Changing a nanobody against a BrnT family toxin

The starting design was a nanobody (VHH) of 118 residues, set against the strands and helices of a BrnT family toxin from Pseudomonadota. All structures and outcomes here are computed predictions, with no experimental check.

Target sequence: MKIEYDQNKREKTLLERGIDFARASEIFAGMHFTAEDCRQDYGEIRKITVGKLDARIVVMVWTPRGNGRRIISMRKANEREIKRFEKYLG

Starting nanobody: QVQLVQSGGGLVQAGGSLRLSCAASVRLSSIIIMGWYRQAPGKQRELVADILSGGYTYYADSGKGRFTISRDNAKNTVYLQMNRLKPEDTAVYYCHAIYDPSDSDEAWGQGTQVTVSS

Modelled complex:
Amino acid sequence: MKIEYDQNKREKTLLERGIDFARASEIFAGMHFTAEDCRQDYGEIRKITVGKLDARIVVMVWTPRGNGRRIISMRKANEREIKRFEKYLG
Amino acid sequence: QVQLVQSGGGLVQAGGSLRLSCAASVRLSSIIIMGWYRQAPGKQRELVADILSGGYTYYADSGKGRFTISRDNAKNTVYLQMNRLKPEDTAVYYCHAIYDPSDSDEAWGQGTQVTVSS
Repeated sequence: MKIEYDQNKREKTLLERGIDFARASEIFAGMHFTAEDCRQDYGEIRKITVGKLDARIVVMVWTPRGNGRRIISMRKANEREIKRFEKYLG
Repeated sequence: QVQLVQSGGGLVQAGGSLRLSCAASVRLSSIIIMGWYRQAPGKQRELVADILSGGYTYYADSGKGRFTISRDNAKNTVYLQMNRLKPEDTAVYYCHAIYDPSDSDEAWGQGTQVTVSS
């Protein structure tokens, strides 16, 4: 699976949050849960995935690109999300 | 804003069955996790069952083997089938959903009373 992203946004997210878009395949390879992102009309299909990176629950937004996936954003789960998802993600 | 509308519930004798319904105002494919909590008088609200995107289910010990959570995507509805009900299952049952984990968007149903008489 090919992972795509805006390099500038990847670098900013890594600097500010300690989370690297380039490692998204590790999140998809583990236990994760995905829903459609219907918060607004983005002009494309967007997905929200809750999974793990380095034993930490993360939330990422992405969009399909052929056989690959473009990462739009990634953040750490907040305290409520951790409590809600931790038993399902290990 | 996601709204959750509950139906079902009521009074039933021990050993009986009830099915609770929770209809969402959005497609279930946009909800990452949906489930049921309950709160008996004088007790804390506790998790009963969850269904996650992709169909993964979880059951708390109190209802394991007796309760089944399911969904109907065409009706945007999640169900809790409760069999072999006991008086200790008496509680207000609340549907809960997390539909956007990025900004703490969650929804609760209005609550449905279940009363199990001996």

Residues are numbered sequentially along each chain, not by an antibody scheme. The binder's CDR1 ran beside a target strand, with Ser29 pairing backbone to backbone with the target's Glu36, while Ile32 and Ile33 reached toward the target's Phe85. CDR2 covered the target's Phe33 and Tyr88. In CDR3, Pro101 lay against the target's Ile48, Val50 and Val59, and acidic residues met its Arg39 and Arg80. This design was the initial template, meaning the best so far, from which each mutant was made and against which it was judged.

I33A, in CDR1, was predicted to bind worse. The binder's Ile33 had rested against the target's Arg84, Phe85 and Tyr88, whereas alanine held no lasting contact. A lone methyl group was probably too short to reach this helical surface.

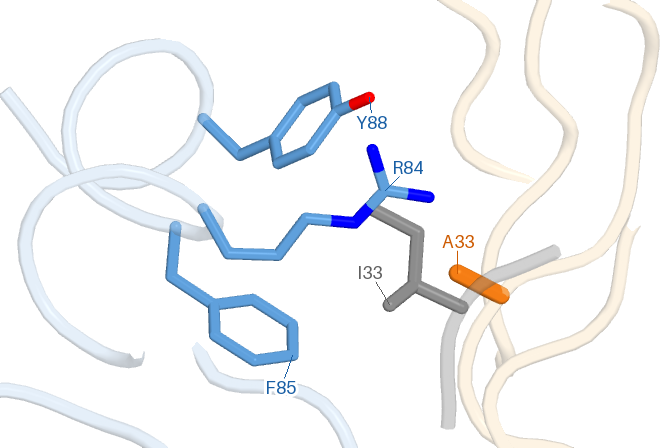
I33A beside the target's Arg84, Phe85 and Tyr88, with the old side chain gray, the new one orange and target residues blue. Each close-up shows one of several predicted models, with close polar atoms joined by dashes; a bond that most other predictions lack is treated as absent in the text.

L52N+S102G came out ahead in the prediction and became the template. In CDR2, Asn52 retained leucine's contacts with the target's Phe33 and Tyr88 but let go of Phe85. In CDR3, glycine gave up serine's hydrogen bond to the target's Arg39. Meanwhile the binder's Ile32 reached the target's Phe33, and its Asp50 gained a salt bridge to Lys87. These adjustments may have mattered, but neither substitution can be credited alone.

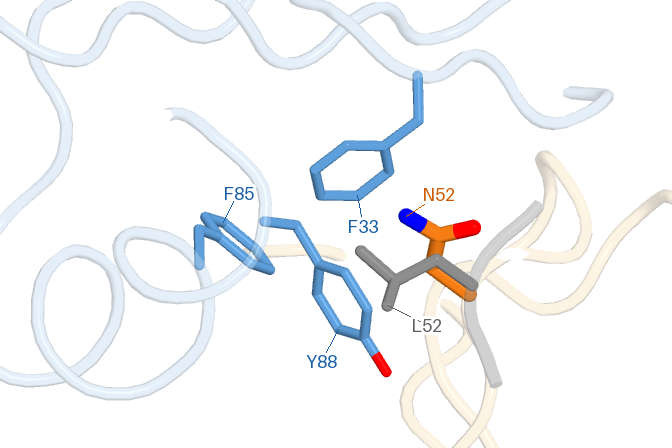
L52N with the target's Phe33, Phe85 and Tyr88.

P101W, in CDR3, was expected to hurt. Tryptophan covered the target's Ile48, Val59 and Phe85, as proline did in this template, and added Val50. However, the binder's Asp50 and Tyr56 each lost an interaction with the target's Tyr88. The bulky ring may have gained local packing at the expense of the fit in CDR2.

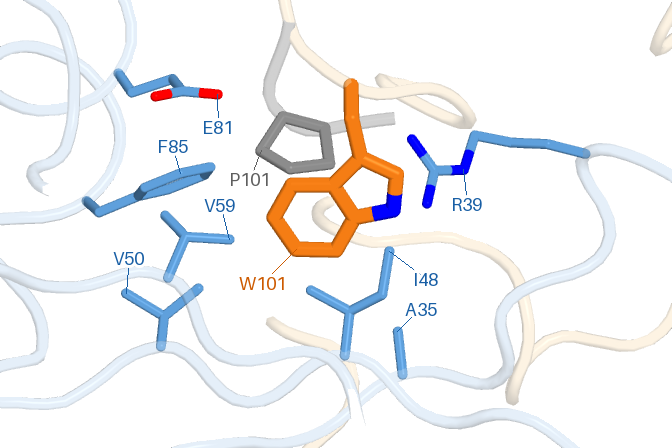
P101W among target residues including Ile48, Val50, Val59 and Phe85.

With R27S+I33Y, both in CDR1, predicted affinity was far lower, and the model could not place the binder reliably. Arg27 had formed a salt bridge with the target's Glu36, and Ile33 had fitted against its Phe33, Phe85 and Tyr88. Lost charge pairing or crowding by tyrosine could have been responsible.

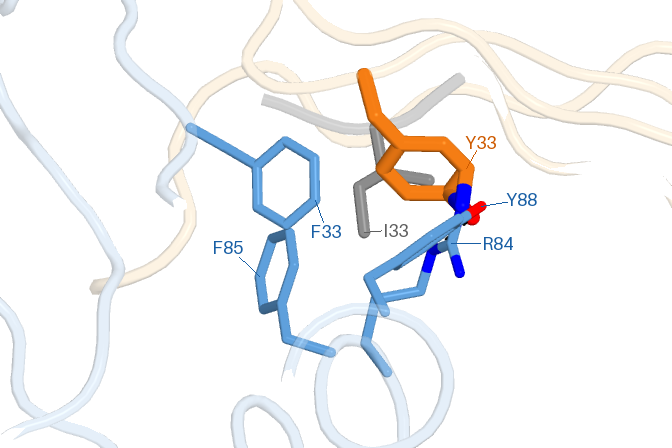
I33Y with the target's Phe33, Arg84, Phe85 and Tyr88.

S29K+I33L+G54R fell far behind in the prediction. Lys29 preserved the backbone pairing with the target's Glu36 and added a salt bridge, while Arg54 in CDR2 hydrogen-bonded to the backbone of the target's His32. Leu33, though, missed the target's Phe33, and the binder's Ser30, Ser53 and Tyr56 lost contacts too. The new polar interactions apparently did not make up for a looser fit.

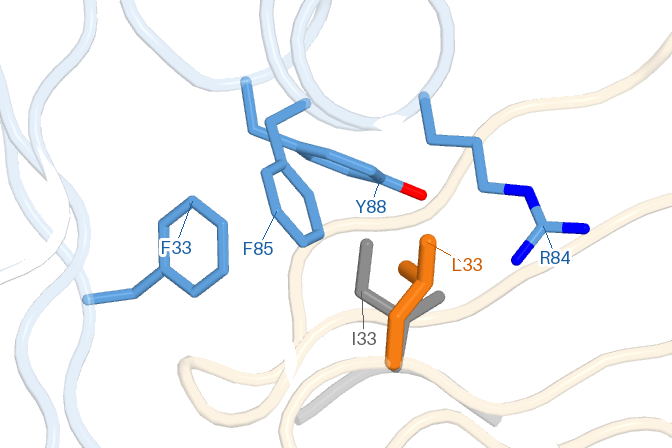
I33L with the target's Phe33, Arg84, Phe85 and Tyr88.

I33A, now on the L52N+S102G template, was predicted to bind much worse. Alanine only grazed the target's Arg84 and Phe85, abandoning Phe33 and Tyr88, and the binder's Asp50 switched its salt bridge from the target's Lys87 to Arg84. The result again suggested that position 33 needed enough hydrophobic bulk to meet the aromatic rings.

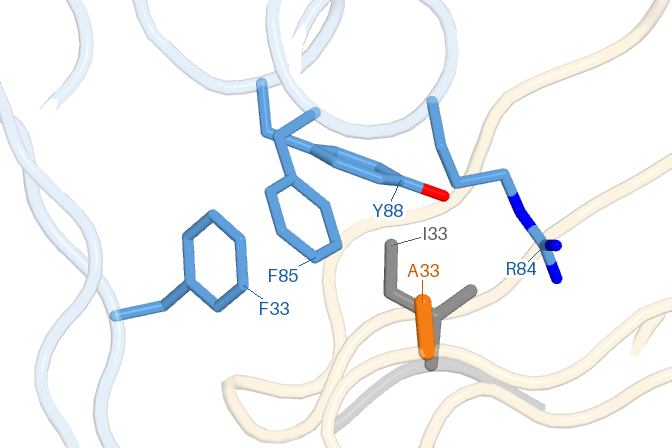
I33A with the target's Phe33, Arg84, Phe85 and Tyr88.

For D50Y, in CDR2, the prediction was a large drop in affinity. Aspartate had paired with the target's Lys87 and hydrogen-bonded to Tyr88. Tyrosine lay against the target's Phe33 and Tyr88 and bonded to the latter's backbone, but could not form a salt bridge. A small acid seemed better suited to this basic helix than another ring.

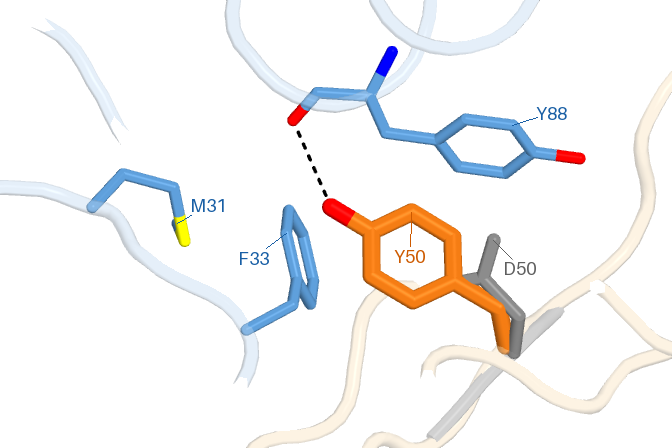
D50Y with the target's Met31, Phe33 and Tyr88, the old binder laid onto the new pose.

S29N+T57S+D103S left predicted affinity about the same, so the template stayed. Asn29 lost serine's extra hydrogen bond to the target's Glu36 but maintained the backbone pairing, which needs no particular side chain. Position 57 in CDR2 hardly met the target either way, and Ser103 in CDR3 gave up a backbone hydrogen bond with the target's Arg80. These peripheral details appeared dispensable.

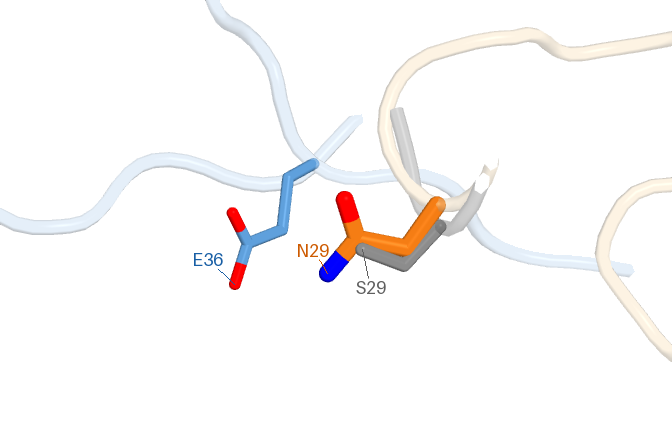
S29N beside the target's Glu36.

Y58V, in CDR2, was expected to hurt badly. Valine still touched the target's Lys87 and Tyr88, but backbone hydrogen bonds from the binder's Tyr56 to the target's Tyr88, and from its Asp103 to Arg80, disappeared. A broad ring may have supported the helix end better than a short branched side chain, although the contacts only partly explain so large an effect.

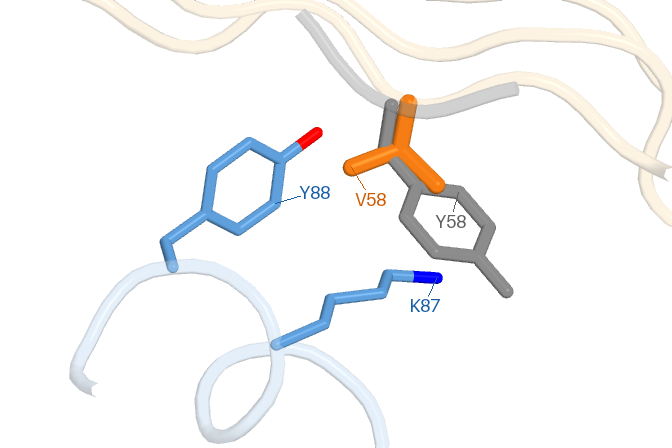
Y58V with the target's Lys87 and Tyr88.

D100G, in CDR3, was predicted to bind better and was carried forward. It removed a salt bridge with the target's Arg39, leaving glycine only brushing Arg39 and Ile48. Elsewhere, the binder's Ile33 and framework Tyr37 engaged the target's Arg84, though Tyr58 and Pro101 lost some packing. Glycine permits backbone shapes that other residues resist, so the loop may have settled in a way worth more than the charge pair.

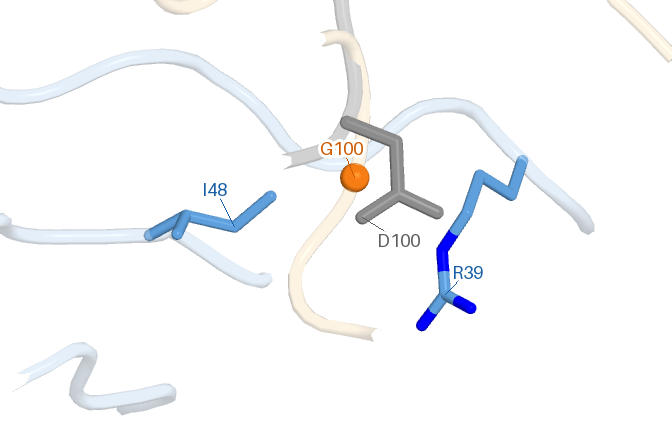
D100G with the target's Arg39 and Ile48.

R27K+N52H+D103A came out behind in the prediction. Lys27 remained positive but did not sustain arginine's salt bridge to the target's Glu36. His52 touched the target's Phe33 and Tyr88 just as asparagine had. Ala103 shed both a salt bridge with the target's Arg75 and an unfavorable closeness to Glu81. The lost charge pairs were a plausible cause, though no substitution was isolated.

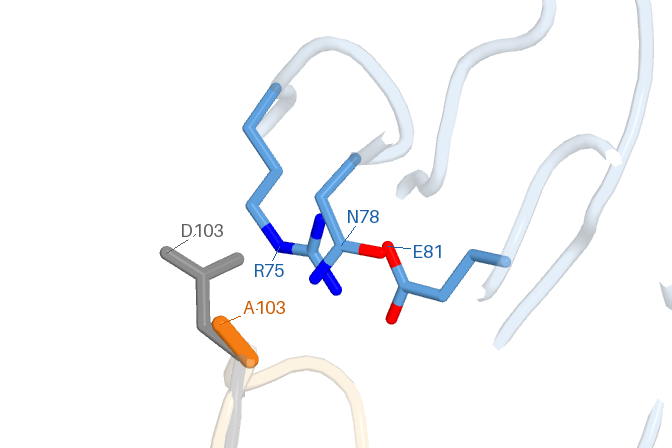
D103A with the target's Arg75, Asn78 and Glu81.

Predicted affinity was higher for I33V+Y56S+P101N, which became the template. Val33 preserved isoleucine's contacts with the target's Phe33, Arg84, Phe85 and Tyr88. Ser56 in CDR2 stayed against the target's Tyr88 but lost a backbone hydrogen bond to it, while the binder's Ile51 gained one. Asn101 traded proline's packing on the target's Arg39 and Ile48 for an added hydrogen bond to Arg75. A polar group plausibly suited that arginine, but the gain belonged to the combination.

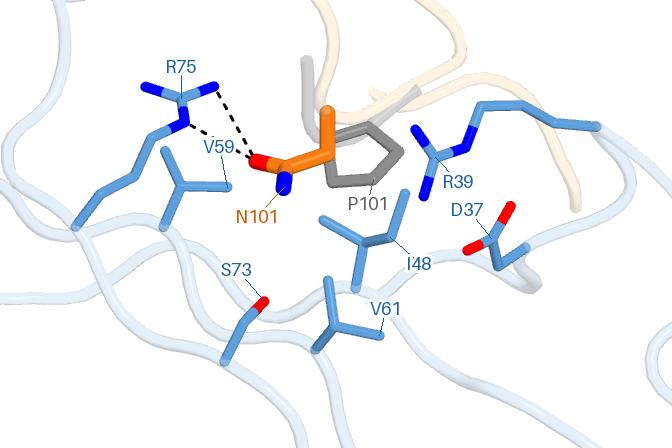
P101N among target residues including Arg39, Ile48, Val61 and Arg75.

I31L+S53E+D105R was predicted to bind far worse, and no dependable arrangement of the complex emerged. Ile31 in CDR1 had scarcely reached the target, but Ser53 in CDR2 had hydrogen-bonded to the backbone of the target's Thr34, and Asp105 in CDR3 had paired with its Arg39. Glutamate might have crowded the strand, and arginine might have repelled its former partner.

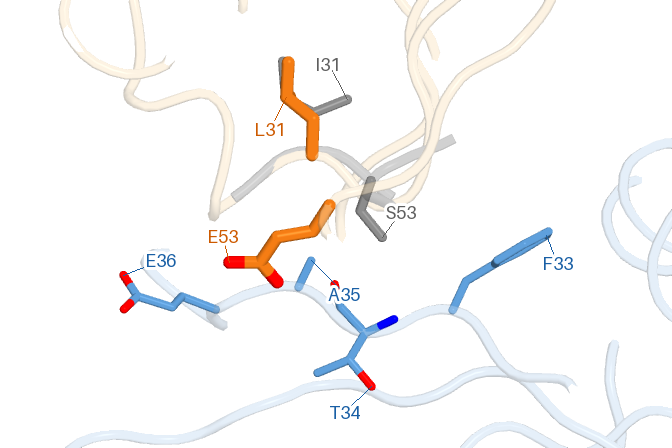
S53E and I31L with the target's Phe33, Thr34, Ala35 and Glu36.

Y58F made essentially no difference to the prediction and was not kept. Phenylalanine leaned on the target's Lys87 just as tyrosine did. Taken with the valine mutant, this suggested that the ring mattered and the hydroxyl did not.

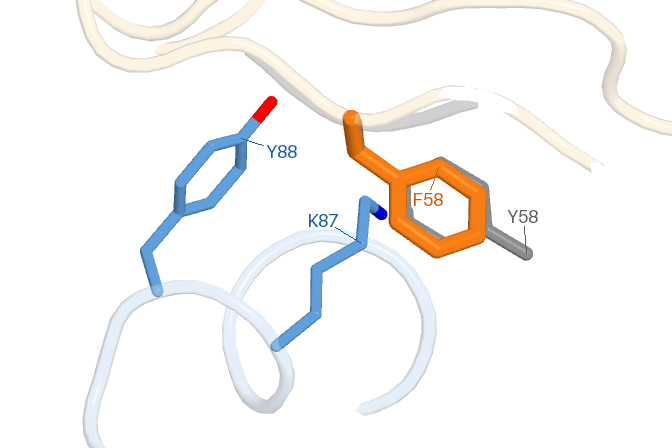
Y58F with the target's Lys87 and Tyr88.

V33Y was expected to hurt. Tyrosine still met the target's Arg84 and Phe85 but lost Phe33 and Tyr88, and the binder's Ser29 and Ser30 loosened their hold on the target's Glu36. Where alanine had seemed too small, tyrosine was probably too large to nestle among the rings.

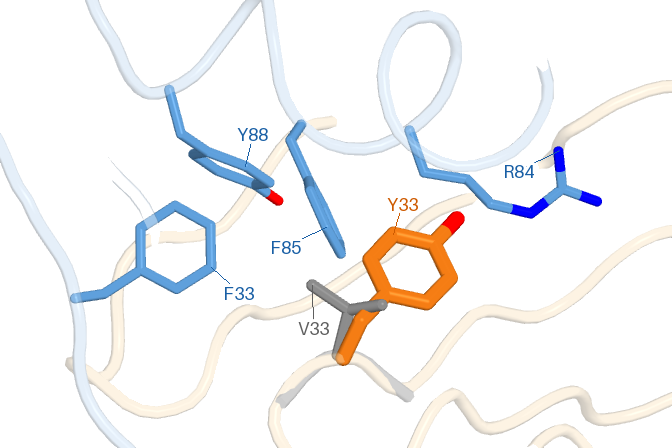
V33Y with the target's Phe33, Arg84, Phe85 and Tyr88.

D50L+I51P, both in CDR2, landed far behind in the prediction. The binder shifted on the target, and its Ser30 and Ile32 lost packing. Leu50 touched the target's Phe33 and Tyr88 but lacked aspartate's salt bridge, here with Arg84, and its hydrogen bonds to Tyr88. Pro51, which has no backbone NH, also lost isoleucine's hydrogen bond to that tyrosine. Either loss could have unseated the loop.

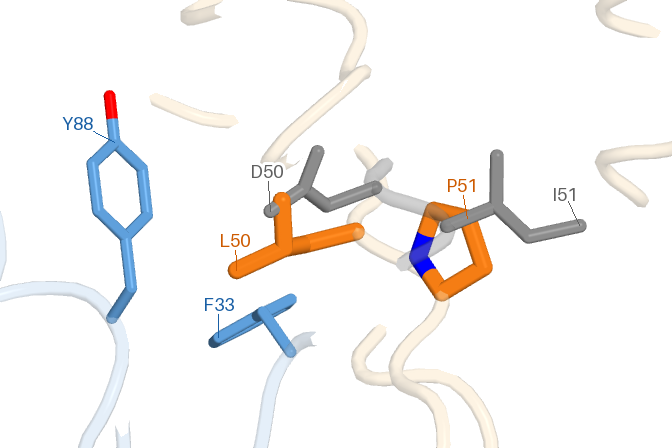
D50L and I51P with the target's Phe33 and Tyr88, the old binder laid onto the new pose.

S30Y+N101E was about level with the template in the prediction and was not adopted. Tyr30 in CDR1 touched the target's Glu36 and Cys38, as serine had. Glu101 stayed on the target's Val61 and formed salt bridges with Arg39 and Arg75. These brought no evident net gain, perhaps because charged groups must give up water to pair.

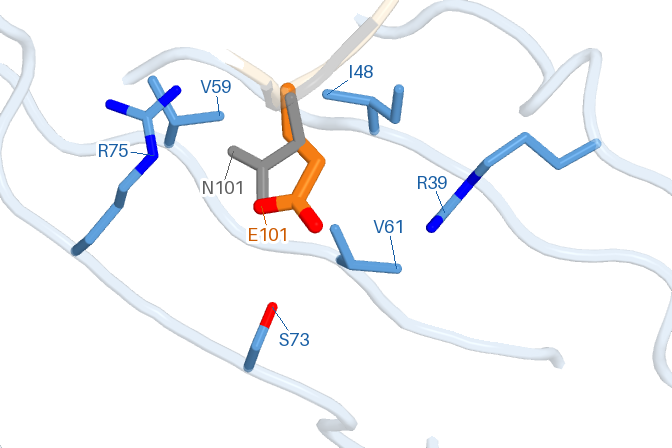
N101E among target residues including Arg39, Val61 and Arg75.

With V33I+D50M, predicted affinity was much lower, and the binder's placement became uncertain. Isoleucine had served at position 33 in earlier templates, so methionine was the likelier cause. It could not reproduce aspartate's salt bridge to the target's Arg84 and was a poor replacement for its hydrogen bonding to Tyr88.

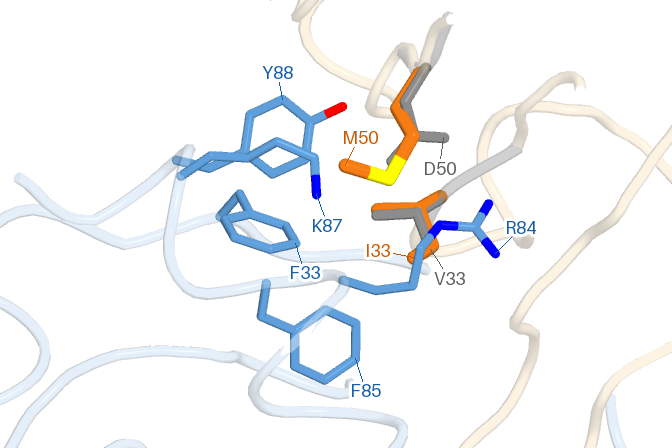
V33I and D50M with the target's Phe33, Arg84, Phe85, Lys87 and Tyr88, the mutant laid onto the earlier design's pose.

The best design overall carried I33V+L52N+Y56S+D100G+P101N+S102G. It was predicted to bind far better than the starting nanobody, and its interface was modelled with confidence.

Final nanobody: QVQLVQSGGGLVQAGGSLRLSCAASVRLSSIIVMGWYRQAPGKQRELVADINSGGSTYYADSGKGRFTISRDNAKNTVYLQMNRLKPEDTAVYYCHAIYGNGDSDEAWGQGTQVTVSS

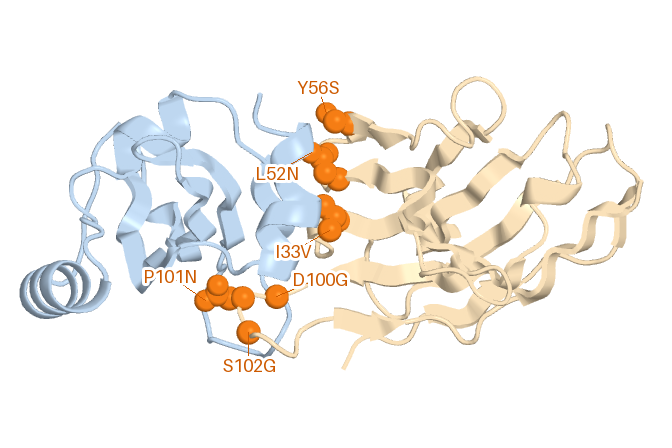
The whole final complex, with the target pale blue, the binder pale orange and side chains that differ from the start as orange spheres.

The predictions favored a binder centered on the target's Phe33, Arg84, Phe85, Lys87 and Tyr88. At binder position 33, this surface called for a compact, branched hydrophobic residue, valine or isoleucine, rather than alanine or tyrosine. Position 50 favored aspartate, able to pair with the basic helix and hydrogen-bond to Tyr88, as every mutant replacing it fell far behind. Position 58 favored an aromatic ring against Lys87, with or without a hydroxyl.

Around that center, the best design kept backbone pairing between binder position 29 and the target's Glu36, a small Ser53 beside the target's Thr34, and acidic Asp105 and Glu106 facing the target's Arg39 and Arg80. In CDR3, the predictions favored glycine at position 100 and accommodated asparagine or glutamate at 101 near the target's Arg75. They argued against tryptophan at 101, against trading the acid at 50 for a hydrophobic side chain, and against assuming that an extra salt bridge would help.